# Shaping a nanobody to an IPT/TIG domain

A surface that mixes exposed hydrocarbon with charge poses a double problem: a binder must cover the nonpolar groups while replacing the water it strips from the polar ones. The site studied here, on an IPT/TIG domain-containing protein from Gemmatimonadota, was such a surface, with valine-rich strands beside a loop bearing aspartates and a leucine. All structures and outcomes below were computed, and none was checked by experiment.

Target sequence: MRRLGVLLLIGVLGACSDEGPVAGAGTLTATLTSPAGAEGAAVLTLFGDGLGAITAVGETEVHARTGDSSTRVVLVHPTGGSLSFAVAVADTTSPPTWVLEDVAGPDDVLRGDLSGYGVEFAR

Starting nanobody: QVQLVESGGGLVQAEGSLRLSCLVSGDDFRVFFMGWYRQAPGKQREFVARIFRFGFTTYADSVRGRFTISKDNSKKTLYLQMGSLQPEDTAVYYCRLSREESYWGQGTQVTVSS

A model of the two together, with the target as the first chain:
């Protein structure tokens, strides 16, 4: 809306500096952290109240199935790369907890040891 | 140690159906990522379908809606139900099981005549 832009012109620099986490509903980007860097697929389970839509980010193909108390997610990268997805949450300051069930490399072979793996959430 | 035997290939007319089977012997069948790949003459082997933990399935765009991957843990068998077959589906089809290593079957020929 042009009238919103006019109202903010006097304080534009102040409005543009508000980039921190915001309490309340929103979307977080989840990214698999991998010691190997690039992966081909992952399976994970998310836990949290008010989990909503799970959508693709970048080249990652995403499939999700929401249960009563958890959401299961499959991520696939067509050529190998970073595995990411977006998840709607009730409170962006309280990201989901997770269990990483499987990771496969770009060659589609399961990683035997997941101890160095994790999931990072960002606004 | 892990052995894979594909079956169910053959000659079929376009718009026909086939069901491929992959019998697995050896270790615990349930822990493998499992999939089907295919290779047409003169082409690279390509992904067809994959089944994940918890029963999620993914498909190549070219077969989505026509092919269905499934498994039967009690029979240690991976399946590919192929419907609405087209001449472009003609290839050798391979099952693949992967864990820390990857295992391939010998392949089964599928030929779709027009």
């Amino acid at each position: 809306m042009r009238r919103l832009g006019v109202l903010l012109l006097i304080g534009v620099l102040g409005a543009c500096s508000d980039e921190g986490p915001v309490a309340g509903a929103g979307t977080l980007t989840a990214t698999l952290t991998s010691p190997a860097g690039a992966e081909g697929a992952a399976v994970l389970t998310l836990f949290g109240d008010g989990l909503g839509a799970i959508t693709a980010v970048g080249e990652t193909e995403v499939h999700a199935r929401t249960g009563d108390s958890s959401t299961r997610v499959v991520l696939v990268h067509p050529t190998g790369g970073s595995l990411s997805f977006a998840v709607a949450v009730a409170d962006t300051t309280s990201p989901p907890t997770w269990v990483l069930e499987d990771v496969a490399g770009p060659d589609d072979v399961l990683r035997g040891d997941l101890s160095g793996y994790g999931v990072e959430f960002a606004r | 140690q892990v052995q894979l035997v594909e079956s169910g290939g053959g000659l079929v007319q376009a718009e026909g159906s086939l069901r491929l089977s992959c019998l697995v012997s050896g270790d615990d069948f349930r822990v493998f990522f499992m999939g089907w790949y295919r290779q047409a003459p003169g082409k690279q082997r390509e992904f067809v379908a994959r089944i994940f933990r918890f029963g999620f399935t993914t498909y190549a765009d070219s077969v989505r809606g026509r092919f269905t991957i499934s498994k039967d843990n009690s029979k240690k068998t991976l399946y590919l139900q192929m419907g609405s077959l087209q001449p472009e589906d003609t290839a050798v089809y391979y099952c693949r099981l992967s864990r820390e290593e990857s295992y391939w079957g010998q392949g089964t020929q599928v030929t779709v005549s027009s």

Numbering is sequential along each chain and follows no antibody scheme. Mutations always refer to the nanobody, and each step was compared with the template, the best design up to that point.

## The strand face and the aspartate loop

Step 1, R53Q+T58N, was predicted to weaken binding greatly. In the template's CDR2, R53 formed a salt bridge with target D102, and T58 rested against target H63. The variant could not be placed reliably. Losing the charge pair was a plausible cause, but the two mutations were not tested separately.

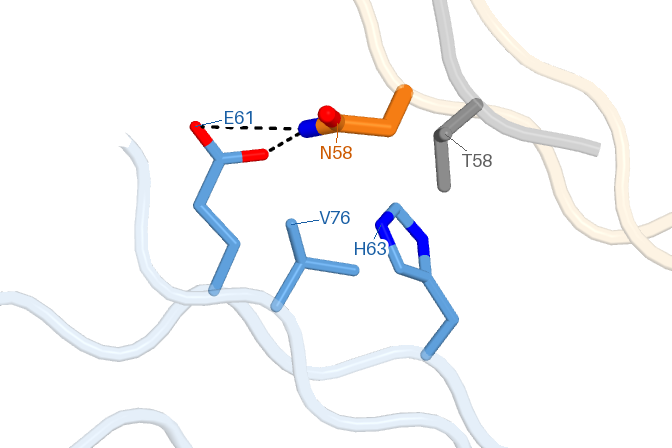
T58N near target E61, H63 and V76, with the old side chain gray, the new one orange and target residues blue. Each close-up shows one of several predicted models, with close polar atoms joined by dashes; a bond that most other predictions lack is treated as absent in the text.

With T57I+R99G in step 2, predicted affinity hardly moved, and the template stayed. T57 had only grazed target H63, and isoleucine made no lasting contact. In CDR3, glycine gave up the arginine's packing against target L110 but kept the hydrogen bond between their backbones, which suggested that the long side chain was dispensable.

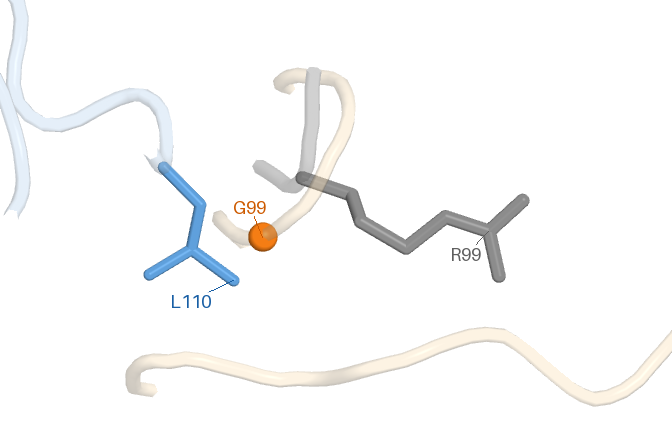
R99G beside target L110.

Step 3 combined F33E+F52L+E100Y and ranked far worse, with no dependable binding mode. F33 in CDR1 had covered target A104 and L110, F52 had covered target A41, V43, V74 and V76, and E100 had touched target G112. A carboxylate at position 33, facing nonpolar groups and close to target D108, may have been especially costly.

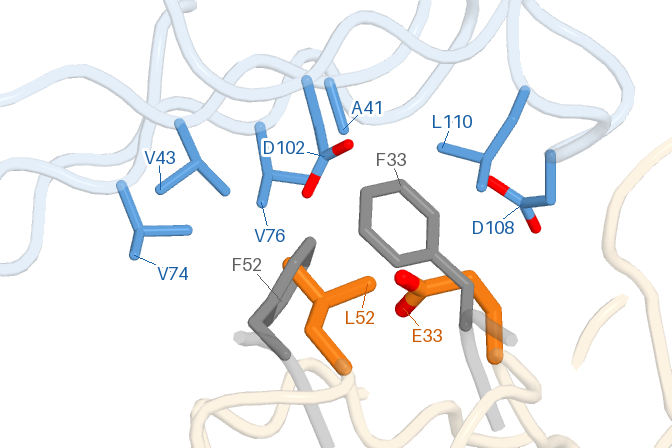
F52L and F33E with target V43, V74, V76, D108 and L110.

Predicted affinity fell sharply with R50H+S98R in step 4. Both original residues had held target D108, R50 through a salt bridge and S98 through a hydrogen bond to its backbone. No convincing complex emerged. Histidine is shorter than arginine and mostly uncharged, while arginine may have been too large for the serine's place.

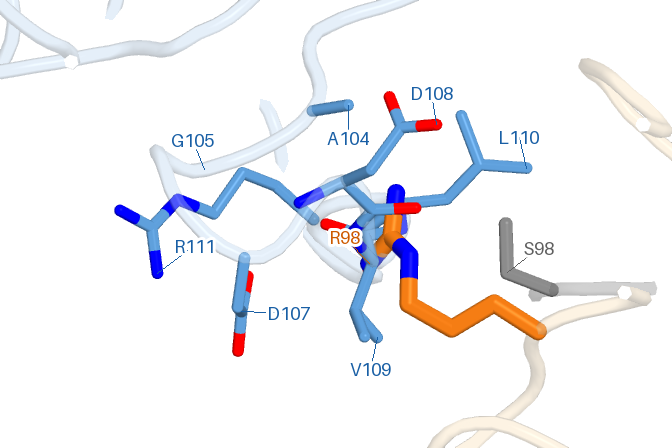
S98R overlaid on the template's pose, near target A104, D108 and L110.

In step 5, S98W+R99L was predicted to diminish binding severely. The template's S98 and R99 had been hydrogen-bonded to the backbone of target D108 and L110, whereas the variant's position was uncertain. Tryptophan could have crowded this close approach between the chains.

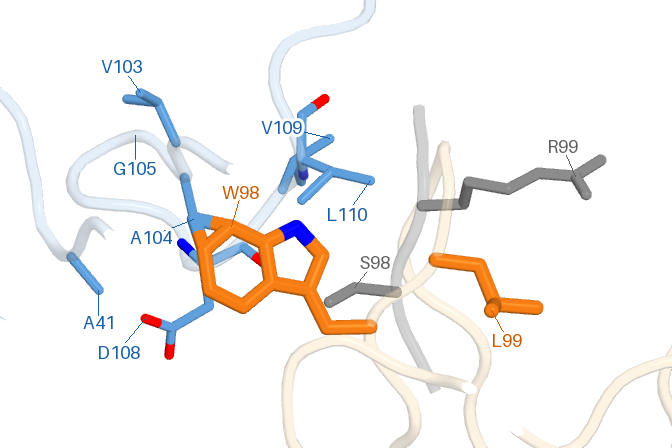
S98W and R99L beside target A104, D108, V109 and L110.

Step 6, F32L+R99S+E100Y, was predicted to strengthen binding and became the template. L32 reached target L110, where phenylalanine had made no stable contact. Y100 lay along target L110, R111 and G112, of which glutamate had touched only the glycine, and S99 preserved the backbone bond. Nanobody R30 also engaged target L110 and the E101 backbone, while framework Y37 lost its bond to target D108. Fuller burial of the target leucine probably helped, although no single mutation could be credited.

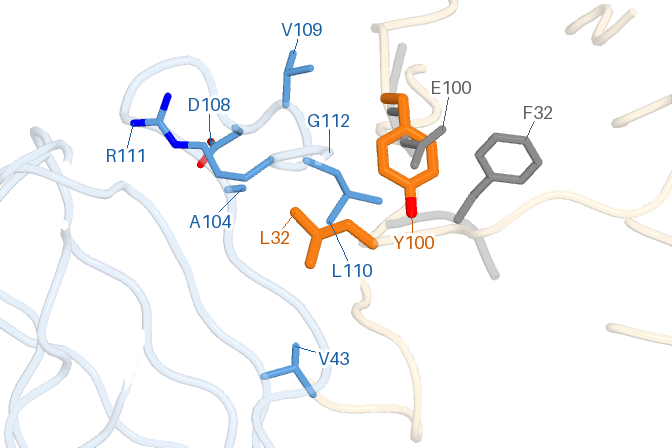
F32L and E100Y around target L110, R111 and G112, with the two designs superimposed.

For T58A+S98R in step 7, predicted affinity was much lower. T58 had leaned on target H63 and S98 had bonded to the target D108 backbone, but the variant had no trustworthy pose. S98R had now fared badly with two different partners, strengthening the suspicion that this position had little room.

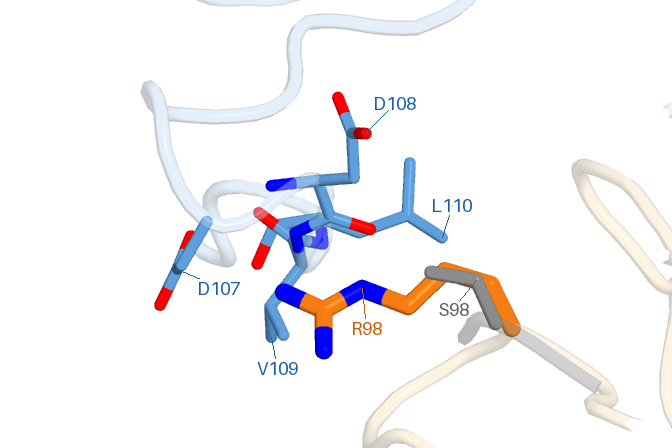
S98R overlaid on the template's pose, beside target D107 to L110.

## CDR2 and the valine patch

The pair F54M+S99Q, in step 8, ranked far worse. Like phenylalanine, M54 contacted target V43 and R72 and bonded to target R65 through its backbone, and it also reached target V74. Q99 kept the backbone bond to target L110. However, S98 lost its bond to target D108, and R30 left target L110. A flexible methionine may have replaced the flat ring poorly, or glutamine may have disturbed CDR3.

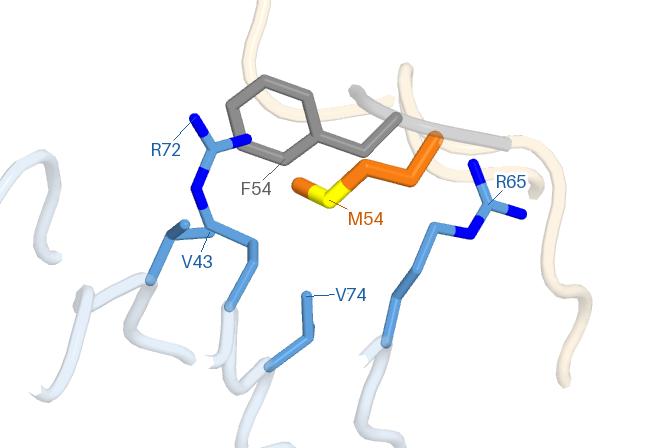
F54M among target V43, R65, R72 and V74.

Predicted affinity rose with F52L+T57L in step 9, and both mutations were carried forward. L52 retained the phenylalanine's contacts with target V74 and V76 and added target H63, while L57 had no persistent partner. Elsewhere, L32 gained target A41 and D108, and R53 gained target V43. The smaller, branched leucine at 52 may have let its neighbors settle closer. Since F52L and E100Y were now both in the template, F33E became the likeliest cause of the loss in step 3.

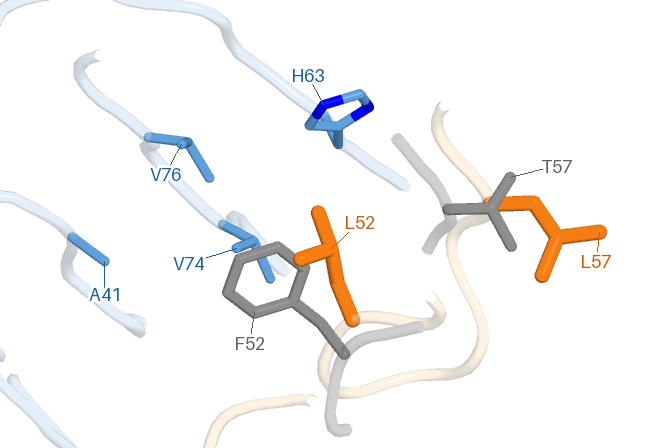
F52L and T57L with target A41, H63, V74 and V76.

Step 10, R50K+L52M, was predicted to weaken binding. Lysine maintained the salt bridge to target D108, but M52 touched only target V74, losing H63 and V76. The pose shifted, and the contacts that L32 and R53 had just gained disappeared. Conserving charge and hydrophobicity was apparently insufficient when side-chain shapes changed.

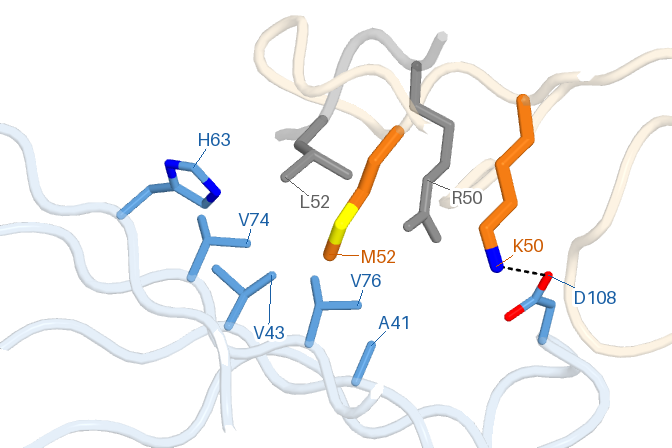
L52M and R50K with target H63, V74, V76 and D108.

In step 11, F54Y+T58S was predicted to boost binding, and the variant became the template. Tyrosine reproduced the phenylalanine's packing against target V43, R72 and V74, along with the backbone bond to target R65. T58 had by now only brushed target H63, whereas S58 formed a hydrogen bond with target E61. This pairing of hydroxyl and carboxylate was the clearest new interaction, although the tyrosine may also have contributed.

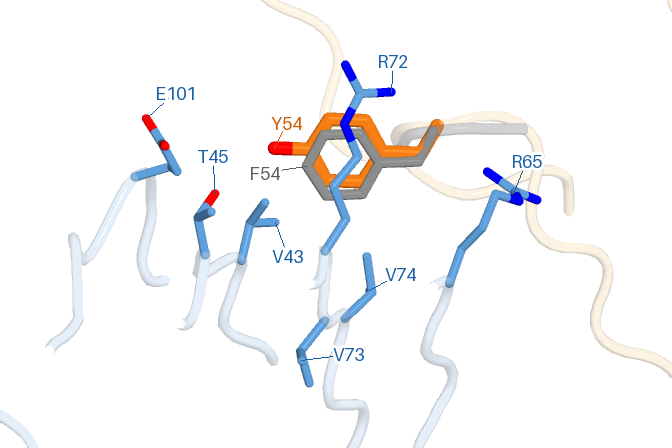
F54Y among target V43, R65, R72, V74 and E101.

## The CDR1 edge and the aromatic positions

D28V+F29P, in step 12, left predicted affinity about the same and was not adopted. Neither CDR1 position engaged the target consistently before or after, consistent with their lying outside the interface. Y100 lost its contact with target G112 at no evident cost.

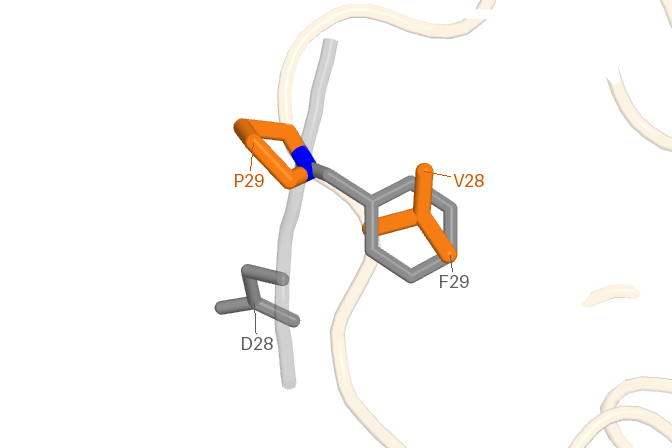
D28V and F29P, with no target residue close enough to be drawn.

Step 13, Y54W+Y100W, ranked level with the template, which was retained. W54 kept the tyrosine's contacts and extended to target E101. W100 held target L110 but lost R111 and G112, and the salt bridge from R50 to target D108 disappeared. Larger rings seemed tolerable, although gains and losses may have cancelled.

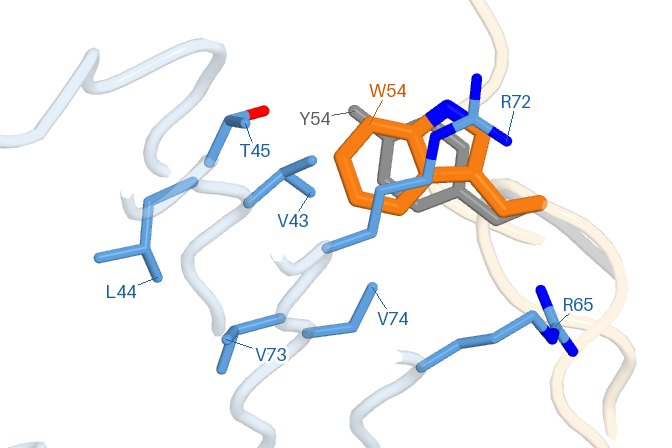
Y54W near target V43, T45, R65, R72 and V74.

## The partners of target D108 and H63

With R50E+R96F in step 14, predicted affinity dropped steeply. Both arginines had formed salt bridges with target D108, and R96 in CDR3 had also bonded to the target D107 backbone. The variant could not be positioned with confidence. Removing both positive charges and introducing a negative one probably left the target aspartate uncompensated and repelled.

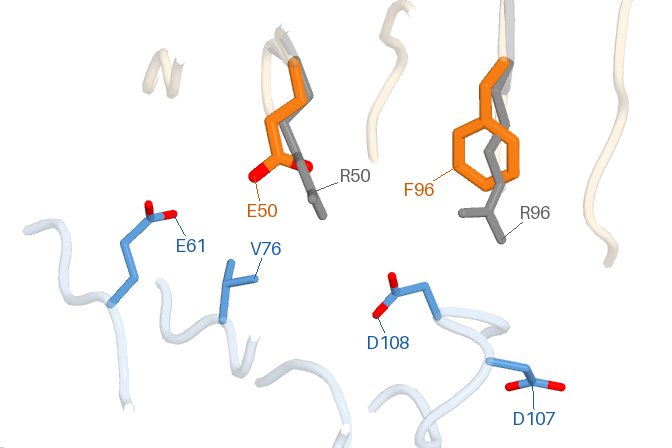
R50E and R96F overlaid on the template's pose, near target E61, D107 and D108.

Step 15 introduced F56W+S58T and ranked worse. W56 covered the same target residues as phenylalanine, namely H63, A64, R65 and V74. Restoring threonine at 58 exchanged the hydrogen bond to target E61 for contact with H63, and a new bond from Y54 to target E101 did not make up the difference. The result supported a role for S58, without excluding a penalty from the larger ring.

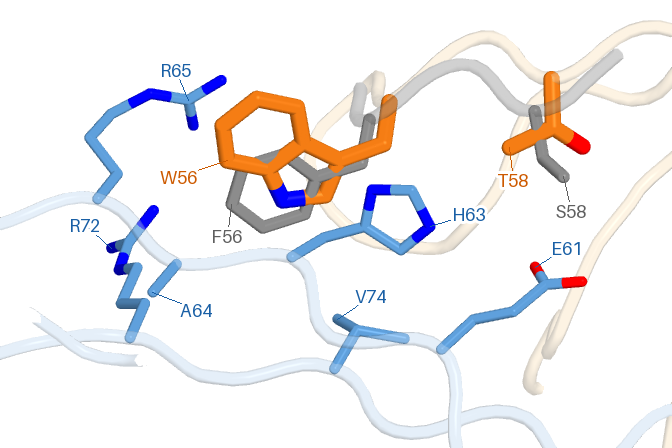
F56W and S58T with target E61, H63, A64, R65 and V74.

F56W+S98Q+Y100L, in step 16, was predicted to diminish binding greatly, and no reliable pose was obtained. The mutations altered the ring over target H63, the serine bonded to target D108 and the tyrosine along target L110 to G112. Because F56W had been compatible with a defined complex in step 15, suspicion fell mainly on CDR3.

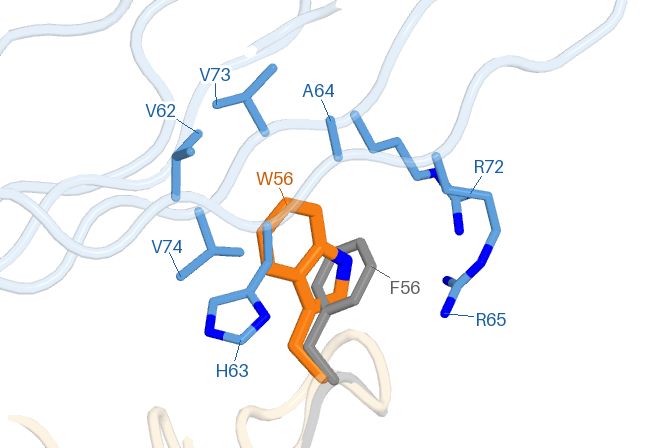
F56W overlaid on the template's pose, near target H63, A64, R65 and V74.

## Hydrophobic contacts across CDR3 and CDR2

Predicted affinity was far lower for S98M+Y100M in step 17. M98 pressed against target A104 and D108 in place of the serine's hydrogen bond, and M100 kept only target L110. R50 lost its salt bridge, R30 left target L110, and L32 left target A41. Added nonpolar contact at 98 seemed a poor substitute for a small hydroxyl group, though the missing ring at 100 may have shared the blame.

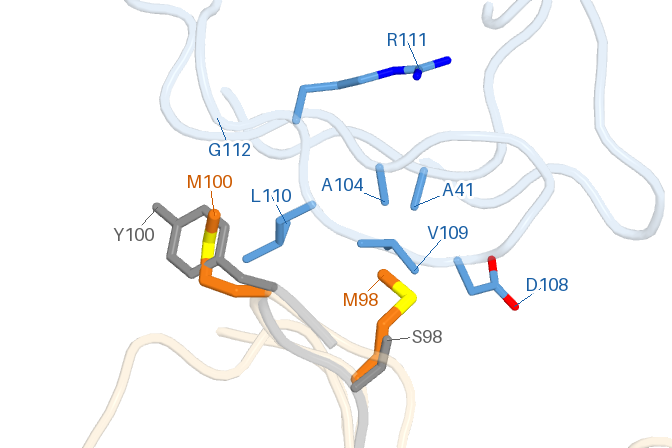
Y100M and S98M with target A104, D108, L110, R111 and G112.

In step 18, L52V+F56R+Y100M ranked much worse and yielded no credible complex. L52 and F56 had jointly covered target H63 and V74, and Y100 had lain along the target loop. Valine may have been too short, and arginine brought positive charge near target R65 and R72, but the separate effects could not be resolved.

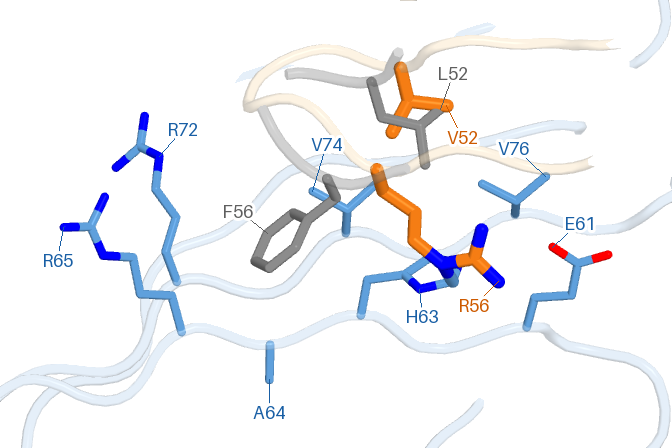
F56R and L52V among target H63, R65, R72, V74 and V76.

Step 19, R50Y+Y54M, was predicted to weaken binding substantially. Y50 found no regular partner in place of the salt bridge to target D108. M54 retained target R72 and the backbone bond to R65 but lost V43 and V74, while Y100 lost target R111. Together with step 8, this suggested a preference for a ring at 54, although methionine was never introduced alone.

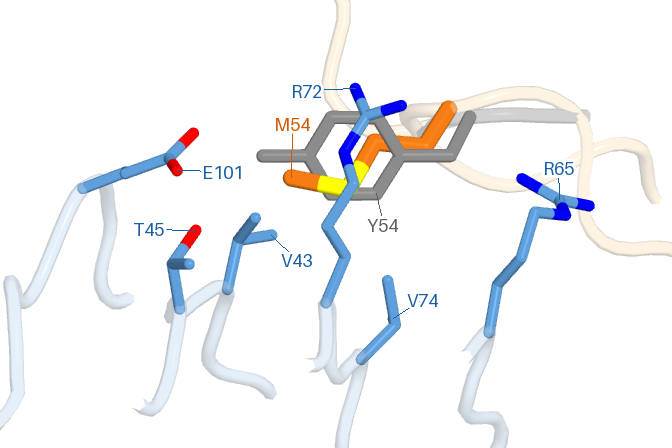
Y54M near target V43, R65, R72 and V74.

## What the target asks of a binder

The best design came from step 11. It carried F32L+F52L+F54Y+T57L+T58S+R99S+E100Y, had a confidently modelled interface and ranked far better than the starting nanobody.

Final sequence: QVQLVESGGGLVQAEGSLRLSCLVSGDDFRVLFMGWYRQAPGKQREFVARILRYGFLSYADSVRGRFTISKDNSKKTLYLQMGSLQPEDTAVYYCRLSSYESYWGQGTQVTVSS

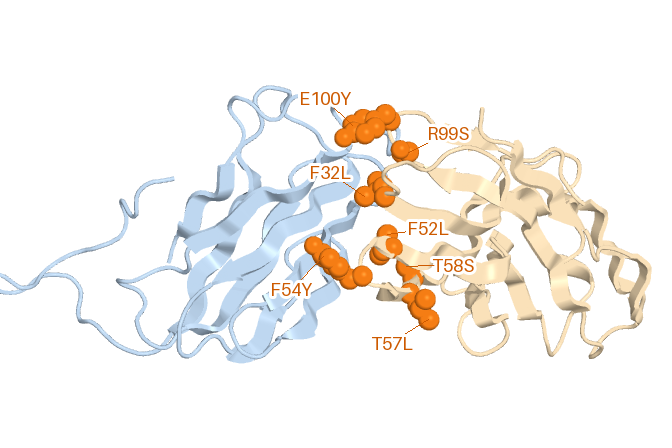
The final complex, with the target pale blue, the nanobody pale orange and side chains that differ from the start as orange spheres.

On the strand face, the predictions favored leucine at nanobody position 52 over target V74 and V76, an aromatic ring at 54 against target V43 and R72, phenylalanine at 56 over target H63, and serine at 58 beside target E61. Around target L110, they favored leucine at 32, tyrosine at 100 and a backbone bond from 99, where a small residue sufficed. Arginines answered the acidic groups, with nanobody R50 and R96 facing target D108, and R30 and R53 facing target D102.

The predictions argued against enlarging nanobody S98, replacing R50 or R53, introducing acid at 33 or arginine at 56, and substituting methionine at 52, 54 or 100. Because every step combined mutations, these preferences remained inferences, best supported where they recurred, as with the small serine at 98 and the arginine at 50.